Q: The target is a TetR family transcriptional regulator from Mycobacterium.

Target sequence: MNRVDSENSVGAADFRRALALIQHGERGDEAAMRVVVDDEVIPADRLAQLIRATVSIFWQLVAQLCEPNEIAEIGQTLTQASALDEVDLDRDNRLVARMAMAQHGGEPGAEDEVLWDAAATPDGLVRLALTAAGVVSAMLPQLRTDVGRQLLNNLAMQALREENG

Starting minibinder: SKEKIKKFKEKLKKQVDKLLEESKDDPESQEDLKEAKSILESDDDELFSKMLFYILYIIIKVGNKVKRARQ

A: All structures and binding outcomes here are computed, not measured.

Q: What happens when the first candidate makes the binder swaps Ile5Val, Phe8Ile and Lys50Ser?

A: In binder helix 1, Ile5 rests on target Leu89 and Phe8 on target Leu84, while Lys50 in helix 3 forms a salt bridge with target Glu30. The candidate ranks worse, so the start remains the incumbent, the best design so far. Val5 still reaches Leu89, but Ile8 has no stable partner and Ser50 only grazes target Ala138. Lost aromatic packing and the lost charge pair may both contribute.

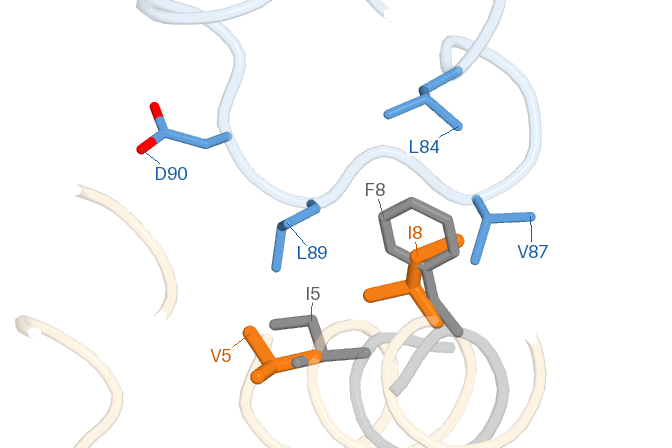
Phe8Ile and Ile5Val near target Leu84, Val87 and Leu89, with old side chains gray, new ones orange and target residues blue. These views use one predicted model apiece and draw its polar contacts as dashes; the text follows the consensus of the predictions, so the two can differ.

Q: What about Leu56Phe, Tyr57Leu and Lys61Tyr in helix 3?

A: Leu56 meets target Ala81, Tyr57 lies against target Glu73, Ile74 and Met139, and Lys61 also touches Glu73. This candidate scores far below the incumbent. It cannot be placed reliably on the target, so its contacts are unknown, though crowding near Ala81 is one possible cause.

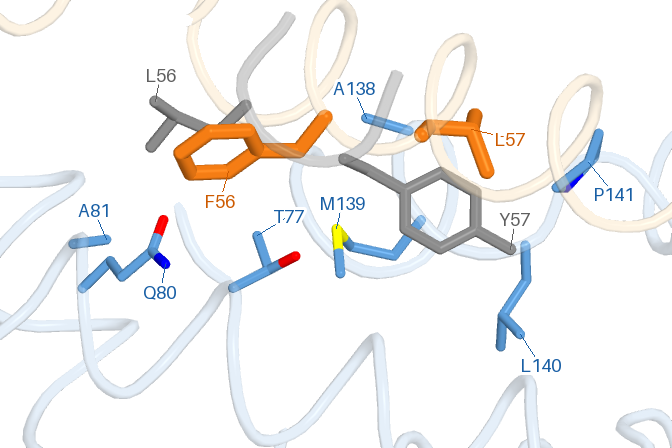
Tyr57Leu and Leu56Phe near target Thr77, Ala81 and Met139.

Q: How does Arg68Asn fare?

A: Arg68, near the end of helix 3, just brushes target Glu73. The swap ranks about the same and is not kept. Asn68 makes no lasting contact; elsewhere, binder Ser49 gains a hydrogen bond to target Asn93 and binder Leu52 leaves target Leu84. The arginine seems to contribute little here.

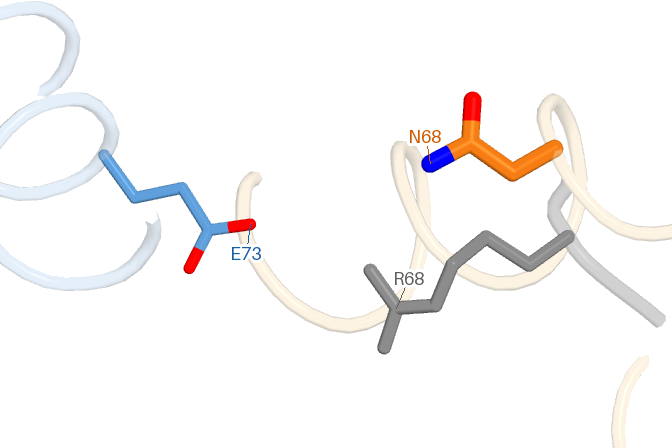
Arg68Asn beside target Glu73.

Q: And Phe48Asp with Ile60Trp?

A: In helix 3, Phe48 has no regular target partner, whereas Ile60 nestles against target Glu73, Gln76 and Thr77. The pair is predicted to weaken binding greatly, and no dependable binding arrangement emerges. Tryptophan may be too bulky for that site, or aspartate may disturb the binder's own packing.

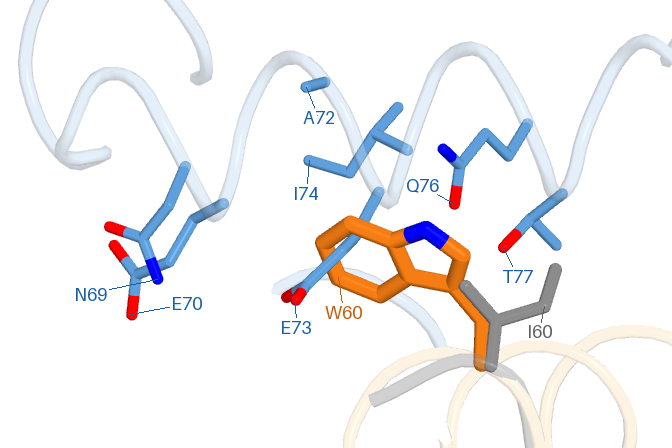
Ile60Trp, overlaid on the incumbent's pose, near target Glu73, Gln76 and Thr77.

Q: What do Leu52Lys and Asn64Thr do?

A: Along helix 3, Leu52 contacts target Leu84, and Asn64 hydrogen-bonds to target Glu73 and Gln76. The swaps are expected to reduce affinity. Lys52 bonds to the backbone of target Asp88 and leans on target Leu89, while Thr64 only skims Glu73 and Gln76. The lysine's new contacts apparently fail to offset the losses.

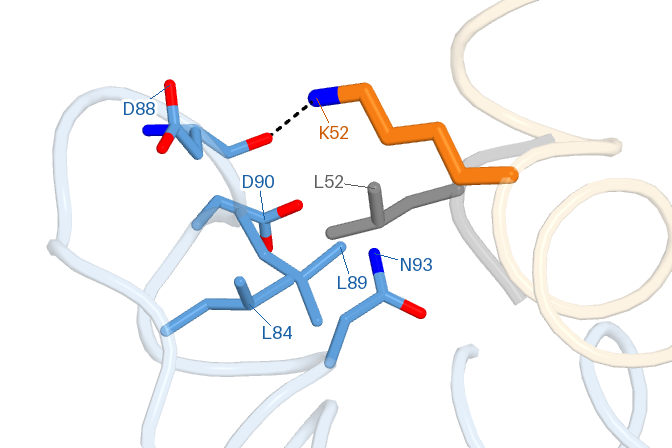
Leu52Lys near target Leu84, Asp88 and Leu89.

Q: What about Asn64Gln alone?

A: The incumbent's Asn64 bridges target Glu73 and Gln76, and this candidate scores below it. Gln64 keeps the hydrogen bond to Gln76 but loses Glu73. Together with the threonine result, this suggests that asparagine's amide has the reach to serve both partners.

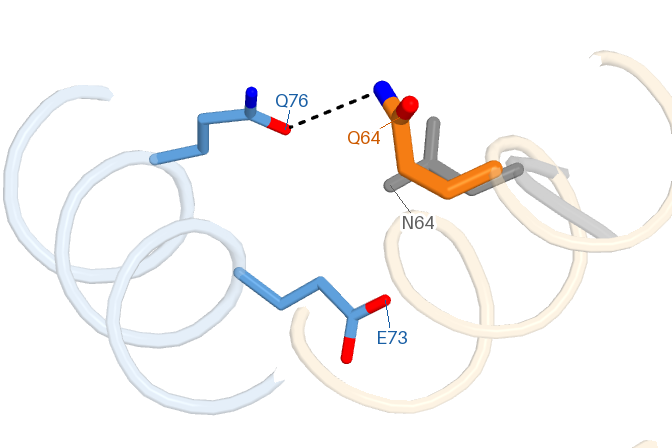
Asn64Gln beside target Glu73 and Gln76.

Q: How do Phe48Val, Phe53Ser and Ile60Gln compare?

A: Phe48 lacks a stable target contact, but Phe53 sits among target Leu78, Ala81, Asn93, Ala97, Val135 and Met139, and Ile60 meets target Glu73, Gln76 and Thr77. The candidate ranks far worse, and its placement is uncertain. Putting polar side chains at 53 and 60 probably sacrifices hydrophobic burial, although no single swap can be blamed.

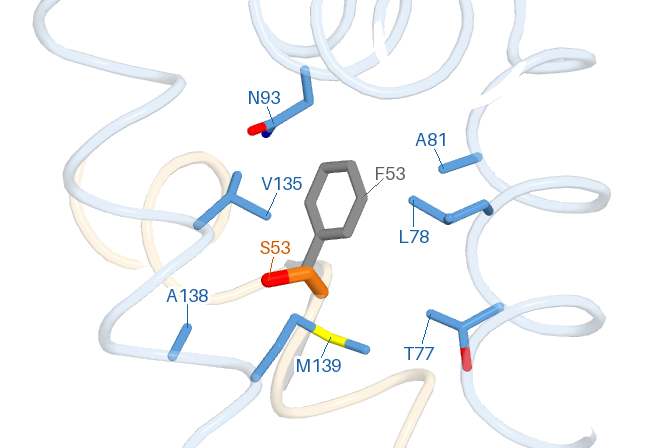
Phe53Ser, overlaid on the incumbent's pose, among target Leu78, Ala81, Asn93, Val135 and Met139.

Q: What does Phe8Arg change?

A: Phe8 rests on Leu84 in a target loop. Predicted binding is essentially unchanged, so the incumbent stays. Arg8 hydrogen-bonds to the backbone of target Glu86, Val87 and Asp88 and lies along target Val87, Asp88 and Leu89. Binder Lys4 and Lys11 gain salt bridges to Glu86 and Asp88 respectively, while binder Leu52 loses Leu84. Polar contacts seem to substitute for nonpolar ones on this acidic loop.

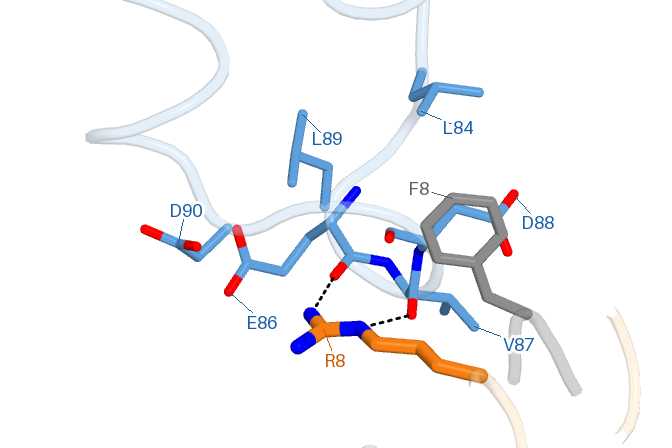
Phe8Arg near target Leu84, Glu86, Val87 and Asp88.

Q: And Tyr54Trp?

A: Tyr54, in helix 3, hardly reaches target Ala138. The swap is predicted to strengthen binding, and this candidate becomes the incumbent. Trp54 settles against Ala138, probably because its larger ring spans the gap to that small side chain. Binder Phe8 also gains contact with target Glu86, and binder Ser49 a hydrogen bond to target Asn93.

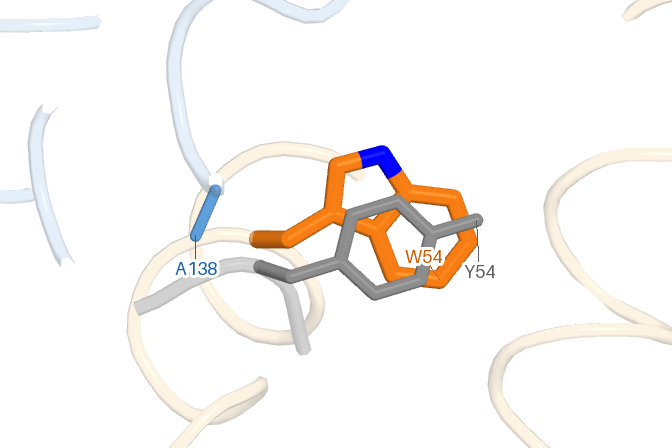
Tyr54Trp beside target Ala138.

Q: With Trp54 in place, what does Lys4Phe do?

A: Lys4, in helix 1, lightly brushes target Glu86 and Val87. The candidate ranks worse. Phe4 rests on Val87, but Glu86 loses both its contact with binder Phe8 and its salt bridge with binder Lys11. The ring may shift how the helix meets the loop.

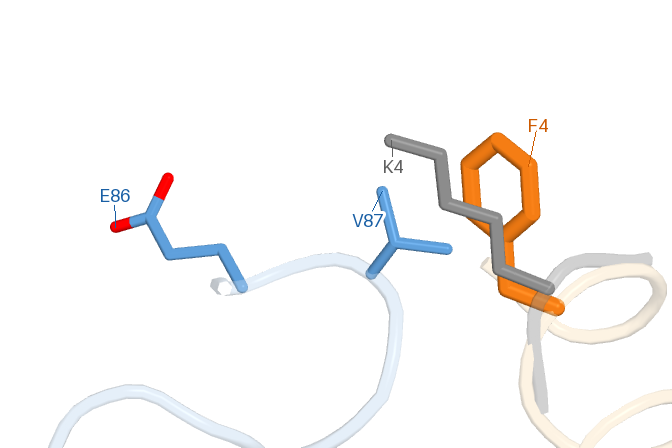
Lys4Phe beside target Glu86 and Val87.

Q: What about Leu56Asn with Tyr57Lys?

A: Leu56 touches target Ala81, and Tyr57 covers target Glu73, Ile74, Thr77 and Met139. The pair is expected to reduce affinity sharply. Asn56 merely grazes Thr77. Lys57 lies against target Glu70 and Ile74, forming a salt bridge with Glu70 and a hydrogen bond to the Met139 backbone. Binder Lys11, Trp54 and Asn64 lose their links to target Glu86, Ala138 and Glu73 respectively. New polar bonds seem a poor replacement for hydrophobic coverage here.

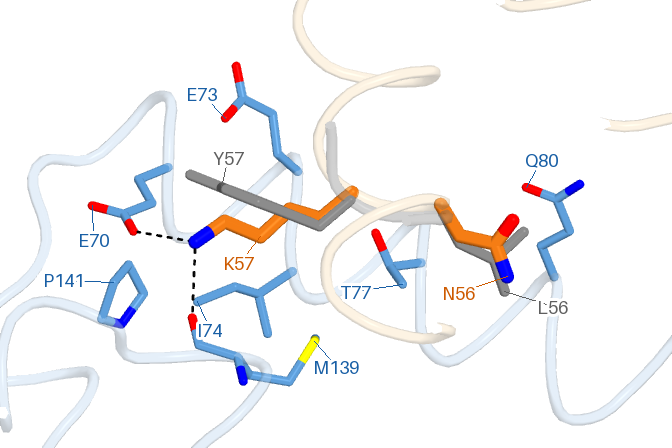
Tyr57Lys and Leu56Asn near target Glu70, Ile74, Thr77 and Met139.

Q: How does Asp17Glu fare?

A: Asp17, in helix 1, has no persistent target contact. The candidate scores level with the incumbent and is not kept. Glu17 finds no partner either and carries the same charge, which likely explains the tie.

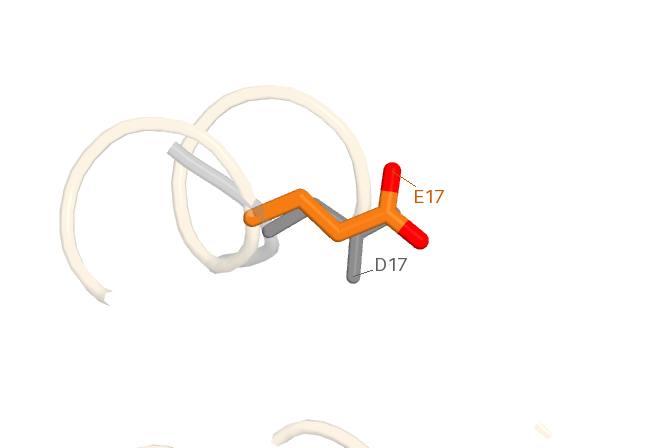
Asp17Glu, with no target residue close enough to draw.

Q: And Lys14Ala?

A: Lys14, on the same helix, also lacks a regular target partner. Expected affinity stays about the same, and the incumbent stands. Ala14 makes no stable contact, so this position appears to lie outside the interface.

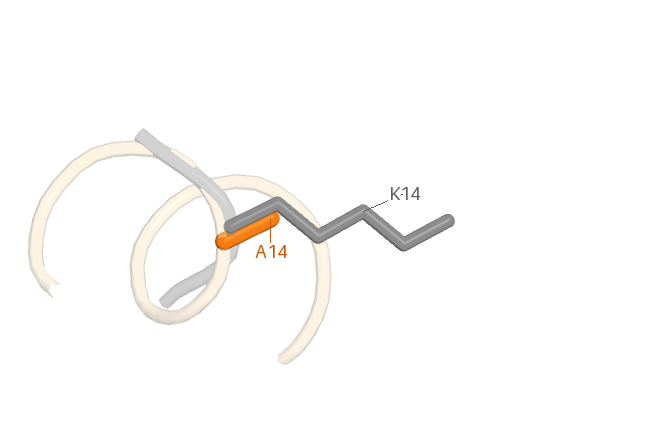
Lys14Ala, with no target residue within drawing range.

Q: What happens with Ile5Val and Phe53Trp?

A: Ile5 contacts target Val87 and Leu89, and Phe53 fills the pocket of target Leu78, Ala81, Asn93, Ala97, Val135 and Met139. The candidate scores below the incumbent. Trp53 keeps those pocket partners, adds target Thr77 and Ala138, and hydrogen-bonds to Asn93. However, Val5 loses its hold, binder Phe8 moves from target Leu84 and Glu86 to Asp88, and binder Lys11 switches its salt bridge from Glu86 to Asp88. Either the shorter valine or the bulkier tryptophan could be displacing helix 1.

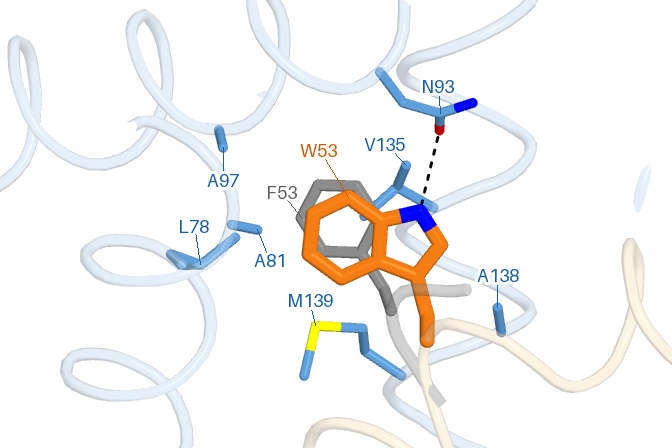
Phe53Trp among target Leu78, Ala81, Asn93, Val135 and Met139.

Q: What about Phe53Leu, Leu56Ile and Tyr57Phe?

A: Phe53 occupies that same pocket, Leu56 meets target Ala81, and Tyr57 covers target Glu73, Ile74, Thr77 and Met139. The candidate ranks better and becomes the incumbent. Leu53 touches only target Asn93 and Val135, Ile56 shifts to Thr77, and Phe57 adds target Glu70 to the tyrosine's partners. Binder Met51 reaches target Ala138, and binder Lys61 forms a salt bridge with Glu70. Together, these hydrophobic swaps may let helix 3 seat more comfortably.

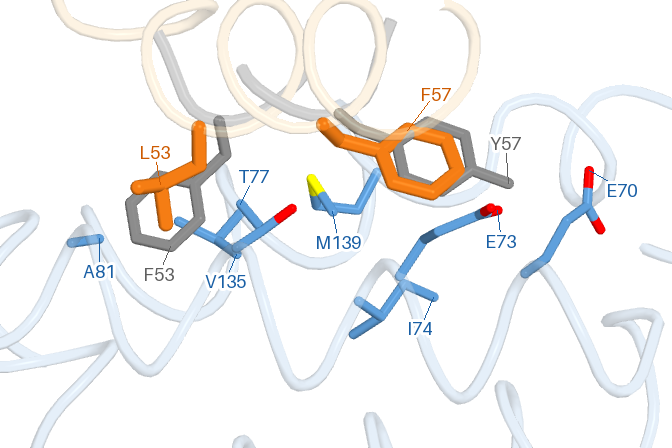
Phe53Leu and Tyr57Phe near target Glu70, Ile74, Val135 and Met139.

Q: And Leu53Ile with Phe57Tyr?

A: Leu53 contacts target Asn93 and Val135, while Phe57 spans target Glu70, Glu73, Ile74, Thr77 and Met139. The pair is expected to enhance affinity and is carried forward. Ile53 adds target Ala81 and Met139, and binder Ile56 gains target Gln80 and Leu84, although Tyr57 and binder Lys61 both lose Glu70. Isoleucine's branching may suit the pocket, but its effect cannot be separated from that of the restored hydroxyl.

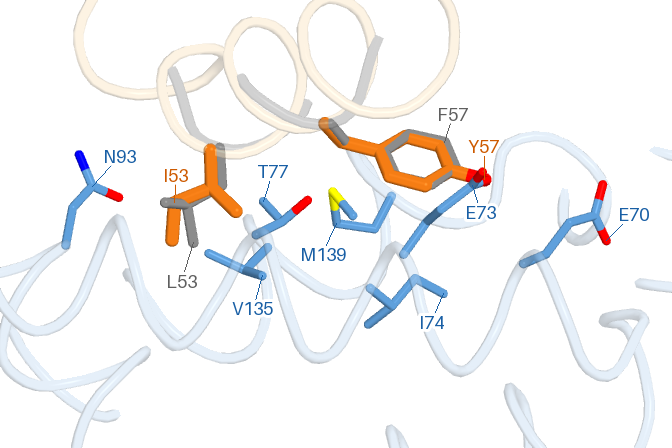
Phe57Tyr and Leu53Ile near target Glu73, Ile74, Asn93, Val135 and Met139.

Q: Which design is best overall?

A: That last candidate, which ranks far better than the start and has a confidently predicted interface. Its net swaps are Phe53Ile, Tyr54Trp and Leu56Ile.

Final sequence: SKEKIKKFKEKLKKQVDKLLEESKDDPESQEDLKEAKSILESDDDELFSKMLIWIIYIIIKVGNKVKRARQ

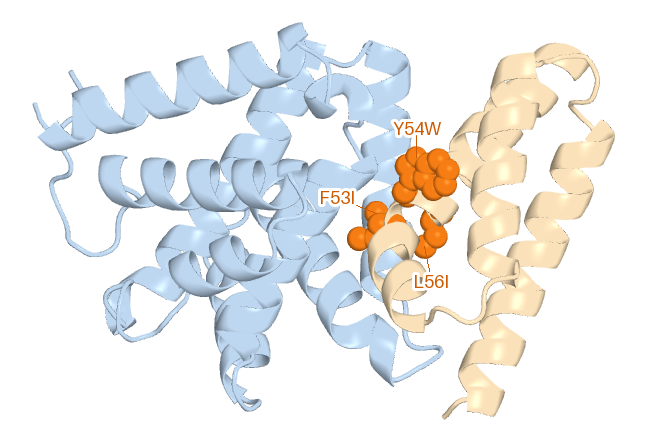
The final complex, with the target pale blue, the binder pale orange and the side chains changed by Phe53Ile, Tyr54Trp and Leu56Ile as orange spheres.

Q: What does this target want from a binder?

A: The predictions favor a largely hydrophobic face on helix 3. That means a medium-sized, branched Ile53 among target Ala81, Asn93, Val135 and Met139, a broad Trp54 over target Ala138, and Ile56 and Ile60 flanking target Thr77. An aromatic ring at binder position 57 covers target Ile74 and Met139, and the short amide of binder Asn64 links target Glu73 and Gln76.

On helix 1, they favor Ile5 and Phe8 against target Leu84, Val87 and Leu89, with binder Lys11 paired to target Glu86. Arginine is tolerated at binder position 8, and the swaps at 14 and 17 make little difference.

They disfavor phenylalanine at binder position 4 and glutamine at 64. Judging only from combined swaps, it also seems best to avoid small or flexible polar side chains at 53, 56, 57 and 60, and extra bulk at 53, 56 and 60.